Nanobody variants against a Persephonella acetyltransferase

The surface this nanobody covers is a stretch of beta strands and neighboring loops, where aromatic side chains lie among charged and polar ones. It belongs to the [ribosomal protein bS18]-alanine N-acetyltransferase of Persephonella. All structures and binding effects described here are computed, and none is measured.

Target sequence: MKIKKKDLRIADFRQEYLPQVEEILKENFQYPWSSQKILSSNSFSVKKVVIYENKILGFFSGEIIFSEGSITMIAVKKEFQNKGIGSFIMDWFIKLTKEKGVKDIWLEVSEKNKKAIRFYEKLGFIVENVRKNYYRDGSDALIMRLPVNAW

Starting nanobody: EVQLVESGGRLVRTGGSLRLSCAASGFTSSPYAMGWFRQAPGKEREVVAAIFLSDDSTWHADSVKGRFTISRDNAKNTVYLQMNSLKPEDTAVYYCAAKLQPGAFLLRWDYWGQGTQVTVSS

Structure prediction before any mutation:
Amino acid sequence: MKIKKKDLRIADFRQEYLPQVEEILKENFQYPWSSQKILSSNSFSVKKVVIYENKILGFFSGEIIFSEGSITMIAVKKEFQNKGIGSFIMDWFIKLTKEKGVKDIWLEVSEKNKKAIRFYEKLGFIVENVRKNYYRDGSDALIMRLPVNAW
Amino acid sequence: EVQLVESGGRLVRTGGSLRLSCAASGFTSSPYAMGWFRQAPGKEREVVAAIFLSDDSTWHADSVKGRFTISRDNAKNTVYLQMNSLKPEDTAVYYCAAKLQPGAFLLRWDYWGQGTQVTVSS
Repeated sequence: MKIKKKDLRIADFRQEYLPQVEEILKENFQYPWSSQKILSSNSFSVKKVVIYENKILGFFSGEIIFSEGSITMIAVKKEFQNKGIGSFIMDWFIKLTKEKGVKDIWLEVSEKNKKAIRFYEKLGFIVENVRKNYYRDGSDALIMRLPVNAW
Repeated sequence: EVQLVESGGRLVRTGGSLRLSCAASGFTSSPYAMGWFRQAPGKEREVVAAIFLSDDSTWHADSVKGRFTISRDNAKNTVYLQMNSLKPEDTAVYYCAAKLQPGAFLLRWDYWGQGTQVTVSS
């Protein structure tokens, strides 16, 4: 199925989307988030889905507090990867952070996830720190930052 | 050794006021942020307020905005939470926490106090 970018839209996460989001996370991660973690929220949470023709193709979870933004989960349905959906979500979040006066976006990614690392580097993220043996599989976490404040 | 020691939690009536204190010691360098969290019985711990030590910017959860104010005394390494117009739903153990470095805000707070109980009666 061909994706027309103009027909993608970002919508708030809702409990009715939970089964589709769970499926997306299970196909992408060895240790997917629990239903409770997908559902949990607080006043600085940003949880969204990407919708195409009434189907959930992606899930985003992030945070905005003060001048700091962060990405805690981004996943795209496997059959629709490499079709610009991840970039669509990221462009939207970067725009939101600029509107909110955020200076930096932070994320953590496994050193083994080379595809994700390349994706973030193309967006301008740089590695700022490394946490040894951070993940269950013993891999290190790369702590990456994207400056978003234009001076 | 880093220590965070909360004080000031007690029983108060609805509509009352209370000030919590967090005495911080043992830091070799200034943390990135200090914050107040709370946990009611059977609920997940939630962030209530935070202060960023580089510029004293503050943030408050919507549930407490206008009622609670985080502040600090620069000279005494003490962080405060002024709590006004208290409601029964504010009943919780309140924790002081310190975050050494920026990053995923809720996922990495490096030091925690033991907590102080706040109980708001009807």

Each variant carries one mutation in the binder and is compared with the parent, the best design so far. The binder meets the target mainly through its CDR2 and CDR3 loops.

Problem: What does P102W do in CDR3?

Solution: It is predicted to impair binding. The parent's proline rests against target W106, whereas the tryptophan variant cannot be placed reliably on the target. The larger ring may not fit, or the loop may need proline's rigidity.

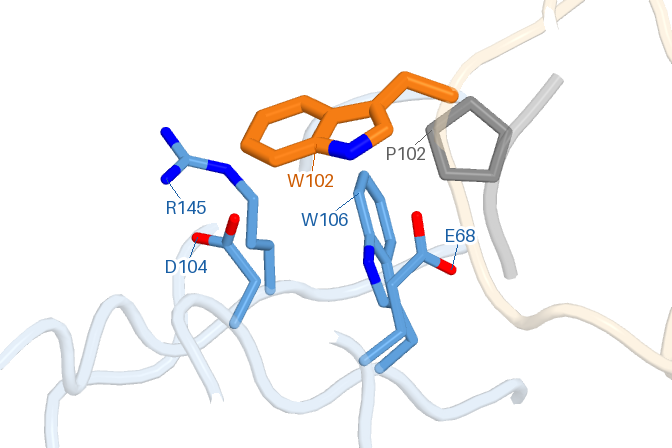
P102W, with the old side chain in gray, the new one in orange, and target E68, D104, W106 and R145 in blue. Throughout, dashed lines are the polar contacts of just the one model drawn; some don't hold up in repeat predictions, and the text doesn't count them.

Problem: How does a small, charged residue fare there, in P102D?

Solution: This is also a predicted loss, with no dependable binding geometry. Since aspartate is small, bulk alone cannot explain both results. Losing proline's shape and its contact with target W106 is a likelier common cause.

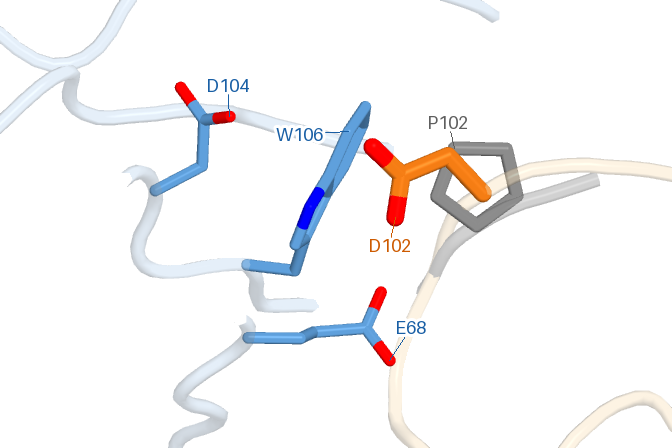
P102D laid onto the parent's pose, with target E68, D104 and W106.

Problem: Does S57T in CDR2 make a difference?

Solution: Predicted binding is about the same, so the parent stays. Serine and threonine both lie against target F66. Elsewhere, a hydrogen bond to target E68 passes from the backbone of binder G103 to binder Y32.

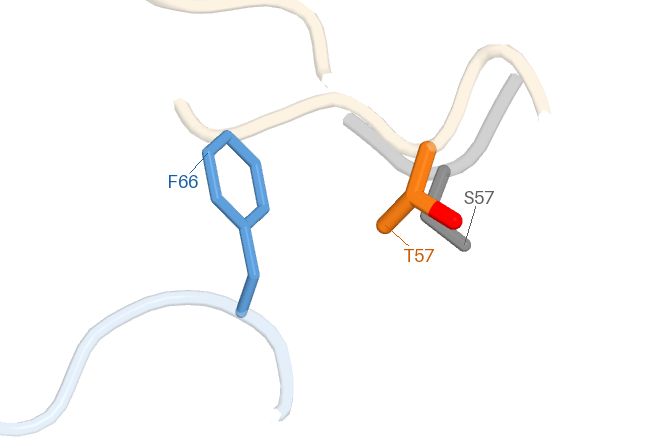
S57T beside target F66.

Problem: What happens when L106Q makes a CDR3 side chain polar?

Solution: The mutation is computed to be favorable and is carried forward. Leucine touches target F44 and E63, while glutamine contacts target T72 and makes a backbone hydrogen bond with E63. An amide plausibly suits this acidic neighbor better than a hydrocarbon does.

Changes along the loop may contribute. Binder A104 gains a backbone hydrogen bond to target S70, and binder R108 is no longer close to the like charge of target R131, although binder Q101 and G103 lose their hydrogen bonds to the target.

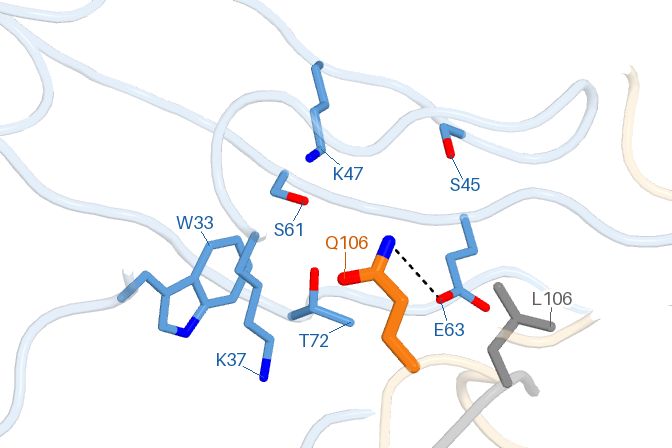
L106Q among target W33, K37, E63 and T72.

Problem: What is the effect of L107F, next along CDR3?

Solution: It is predicted to improve binding, and this variant becomes the parent. Leucine contacts target T72 and E108. Phenylalanine keeps T72 and reaches target W33 and K37, whose ring and long side chain are natural partners for an aromatic group. Binder R108 also gains a salt bridge with target E108, and binder K99 is no longer near the positive charge of target R131.

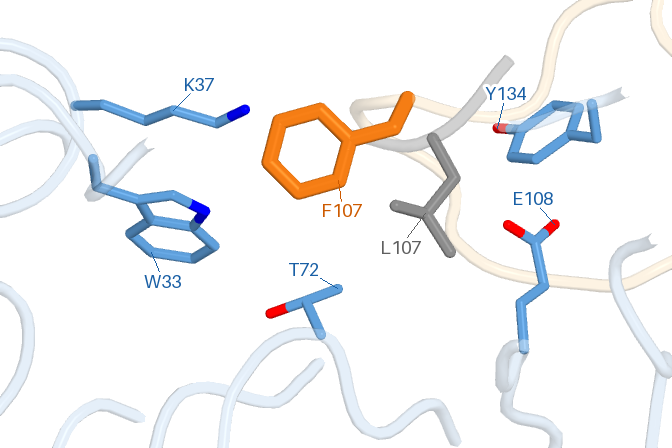
L107F with target W33, K37, T72, E108 and Y134.

Problem: How does CDR3 respond to F105V?

Solution: The predicted loss is large. Phenylalanine sits against target F44 and I65 and makes a backbone hydrogen bond with target E63. With valine, no convincing complex emerges. Valine is hydrophobic too, but probably too short to cover this patch.

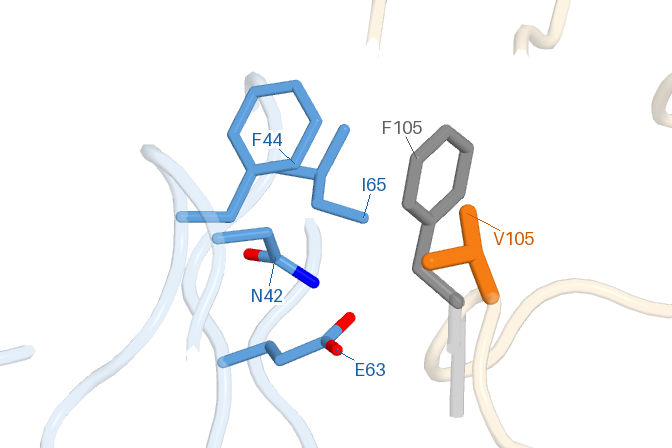
F105V with target N42, F44, E63 and I65.

Problem: What follows when P102G removes a CDR3 side chain?

Solution: The change is computed to be strongly unfavorable, and the binder's placement becomes uncertain. Glycine has nothing to lay against target W106 and frees a backbone that proline restrains. Alongside tryptophan and aspartate, it points to a need for proline's compact, rigid ring.

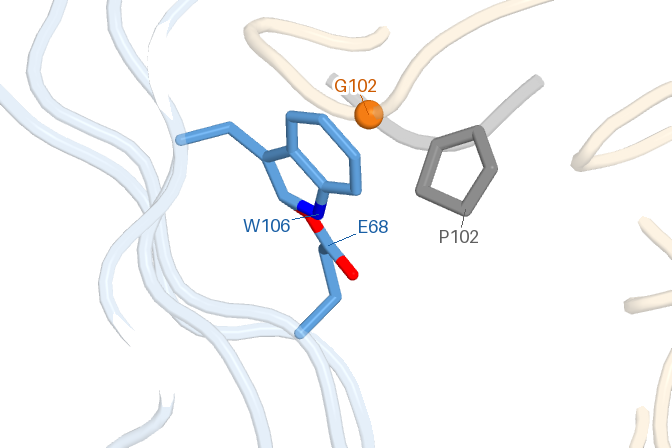
P102G near target E68 and W106.

Problem: And when G103K adds a side chain next door?

Solution: This is predicted to impair binding severely. Glycine only grazes target E63, S70 and W106, yet the lysine variant has no reliable pose. There may be no room for a side chain, or the loop may need backbone angles that favor glycine.

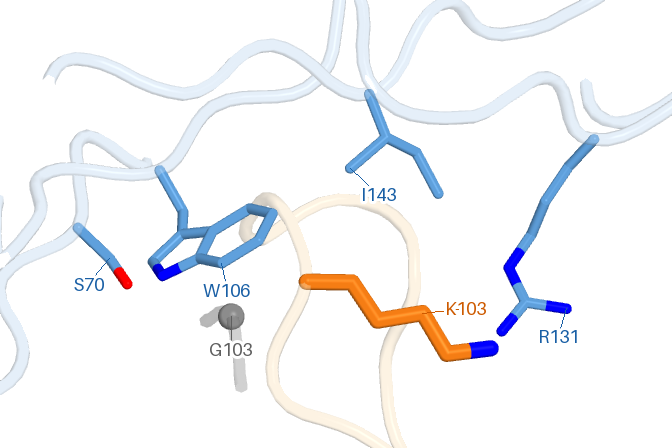
G103K laid onto the parent's pose, with target S70, W106, R131 and I143.

Problem: What does exchanging rings with W59H do in CDR2?

Solution: The result is a predicted loss. Tryptophan spans target N42, F44 and I65 and hydrogen bonds to target S43, while histidine contacts target F66 instead. The binder shifts, its framework residue F37 meets target F44, and its F105 loses that contact. The smaller ring seems unable to hold the parent's arrangement.

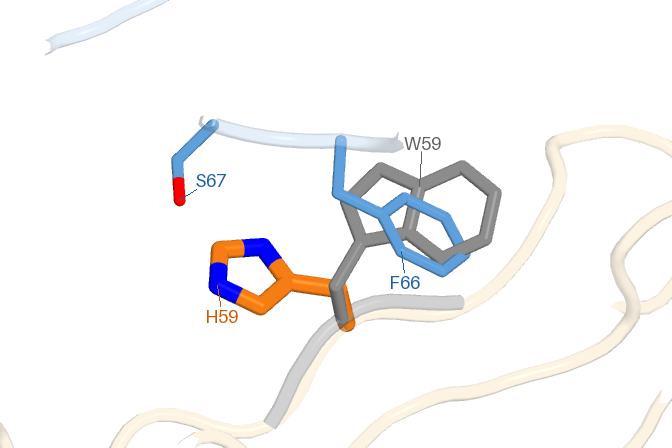
W59H with the parent laid onto the new pose, beside target F66 and S67.

Problem: How does G103H fare in CDR3?

Solution: It is computed to be highly unfavorable. Glycine's light touch on target E63, S70 and W106 gives way to a complex too uncertain to interpret. Histidine and lysine differ in shape and usual charge, so the shared cause is probably crowding or backbone strain.

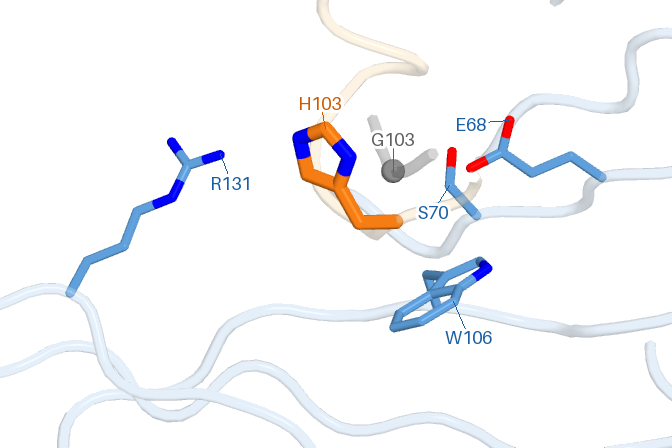
G103H with target E68, S70, W106 and R131.

Problem: What does a negative charge bring to CDR2 in S57E?

Solution: The computed effect is neutral, and serine stays. Glutamate leans on target F66 just as serine and threonine do, suggesting that this contact asks little of the side chain.

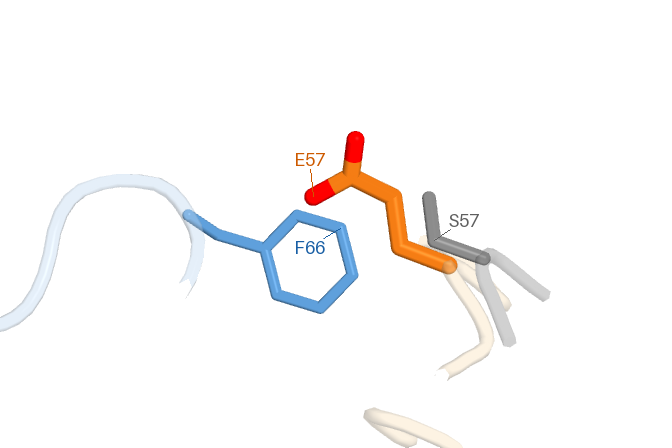
S57E next to target F66.

Problem: What comes of Q106Y in CDR3?

Solution: A large loss is predicted. In the current parent, glutamine hydrogen bonds to target S40, touches target F44 and keeps the backbone bond with target E63. Tyrosine yields no trustworthy pose. Its rigid ring may be too big for a space that accepts leucine and prefers glutamine.

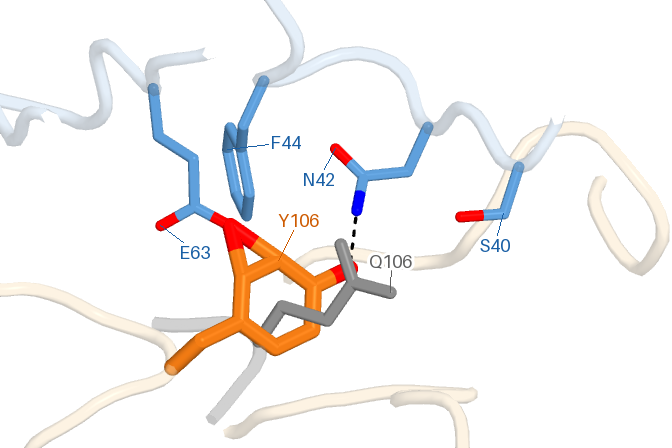
Q106Y among target S40, N42, F44 and E63.

Problem: What happens when F107E trades a CDR3 ring for an acid?

Solution: Predicted binding hardly changes, and phenylalanine is retained. Packing against target W33, K37 and T72 is replaced by a salt bridge to K37, while binder Q106 gains a hydrogen bond to target N42. Phenylalanine and glutamate both reach that lysine, which leucine does not, so they may offer comparable ways to engage it.

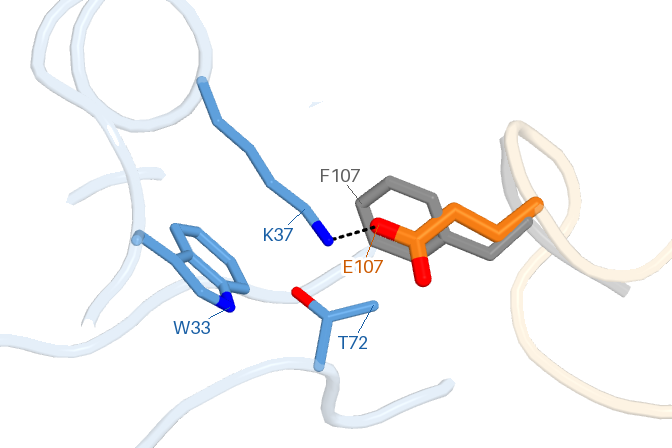
F107E with target W33, K37 and T72.

Problem: What happens when F52R trades a CDR2 ring for a base?

Solution: This is a large predicted gain, and the variant becomes the parent. Like phenylalanine, arginine lies against target F66, and it adds a hydrogen bond to target S67. Its long chain appears to preserve the packing while its polar tip does something phenylalanine cannot. That bond alone may not explain the size of the effect.

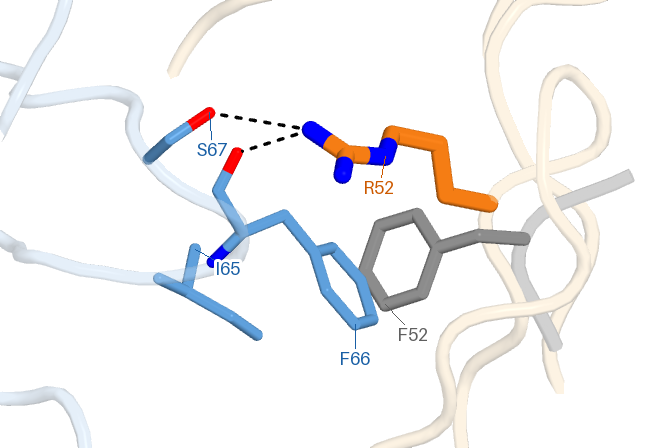
F52R beside target I65, F66 and S67.

Problem: How does CDR2 respond to W59T?

Solution: The mutation is predicted to impair binding greatly. Threonine still touches target F44, I65 and F66, but lacks tryptophan's contact with target N42 and hydrogen bond to target S43. Binder F105 loses target F44, and binder Q106 loses its bond to target S40. New contacts, including binder D62 with target S43, do not compensate. As with histidine, a smaller residue here seems to unsettle CDR3.

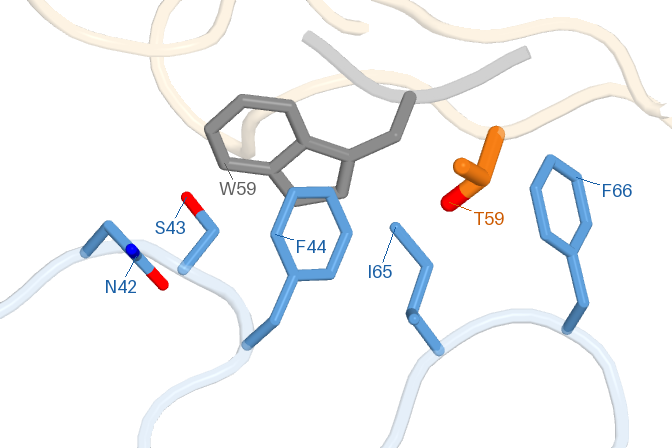
W59T with target N42, S43, F44, I65 and F66.

Problem: What is the effect of F105K in CDR3?

Solution: It is computed to be very unfavorable. The parent's phenylalanine nestles among target F44, I65 and F66, and the lysine variant finds no well-defined position. A flexible, charged chain is presumably a poor match for this oily surface. Together with valine, it suggests that both size and hydrophobicity matter.

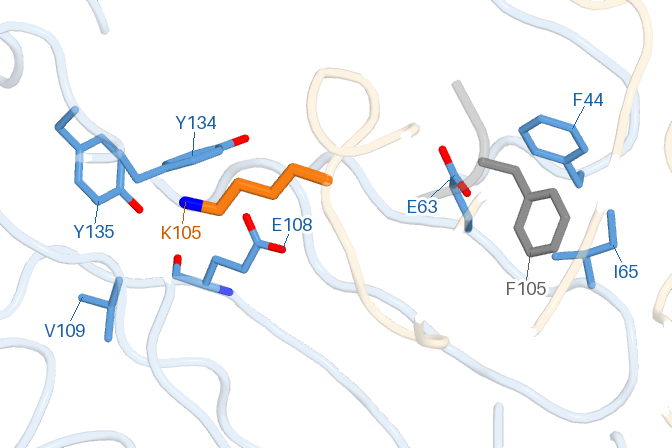
F105K laid onto the parent's pose, with target residues including F44, E63, I65 and E108.

Problem: Does removing a CDR3 charge with R108N change anything?

Solution: The prediction is essentially level, so arginine stays. Arginine forms a salt bridge with target E108 and both touches and hydrogen bonds to target Y134. Asparagine keeps the Y134 contacts and hydrogen bonds to E108, which may be enough. Binder R52 also loses its bond to target S67, a further reason not to credit that bond alone for the effect of F52R.

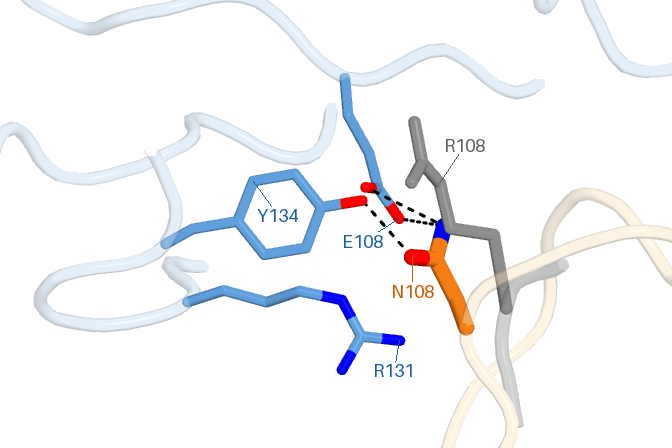
R108N near target E108, R131 and Y134.

Problem: What about R108K, which keeps the charge?

Solution: It too is computed to be neutral, and the parent is kept. Lysine rests against target Y134 without arginine's hydrogen bond or its salt bridge to target E108. Elsewhere, binder G103 gains a backbone bond to target S70 and binder F107 loses target T72. Packing against Y134 is common to all three residues at position 108, while the salt bridge looks dispensable.

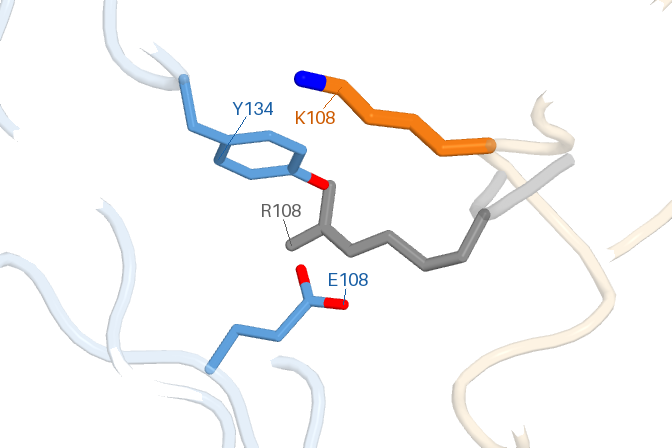
R108K beside target E108 and Y134.

The best design overall combines L106Q, L107F and F52R. It is predicted to bind far better than the start, and its interface is modelled with confidence.

Final nanobody: EVQLVESGGRLVRTGGSLRLSCAASGFTSSPYAMGWFRQAPGKEREVVAAIRLSDDSTWHADSVKGRFTISRDNAKNTVYLQMNSLKPEDTAVYYCAAKLQPGAFQFRWDYWGQGTQVTVSS

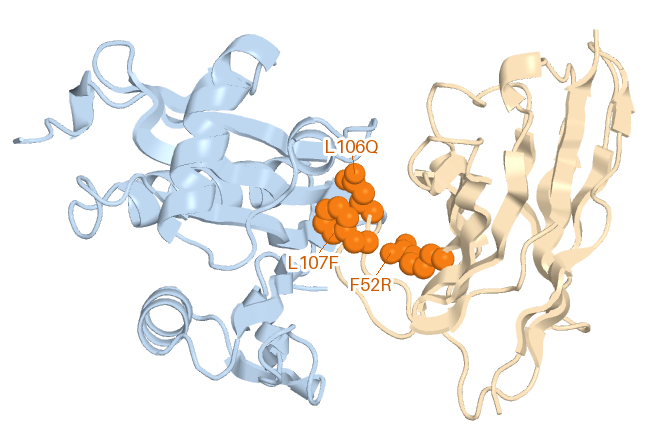
The final complex, with the target in pale blue, the binder in pale orange, and the side chains from F52R, L106Q and L107F as orange spheres.

The predictions favor a binder that covers the hydrophobic patch of target F44, I65 and F66 with large aromatic side chains, here W59 and F105. In CDR3 they favor proline at 102, against target W106, followed by glycine at 103. Around this core, they prefer side chains that can both pack and hydrogen bond: arginine at 52 beside target F66 and S67, and glutamine at 106 beside target S40 and E63.

Other binder positions allow more choice. At 107, phenylalanine and glutamate both engage target K37 and fare similarly, while 57 and 108 accept each of the polar replacements tried. The changes to avoid, according to the predictions, are shrinking binder W59, putting a small or charged residue at 105, replacing P102, adding a bulky side chain at 103, or placing a ring as large as tyrosine's at 106.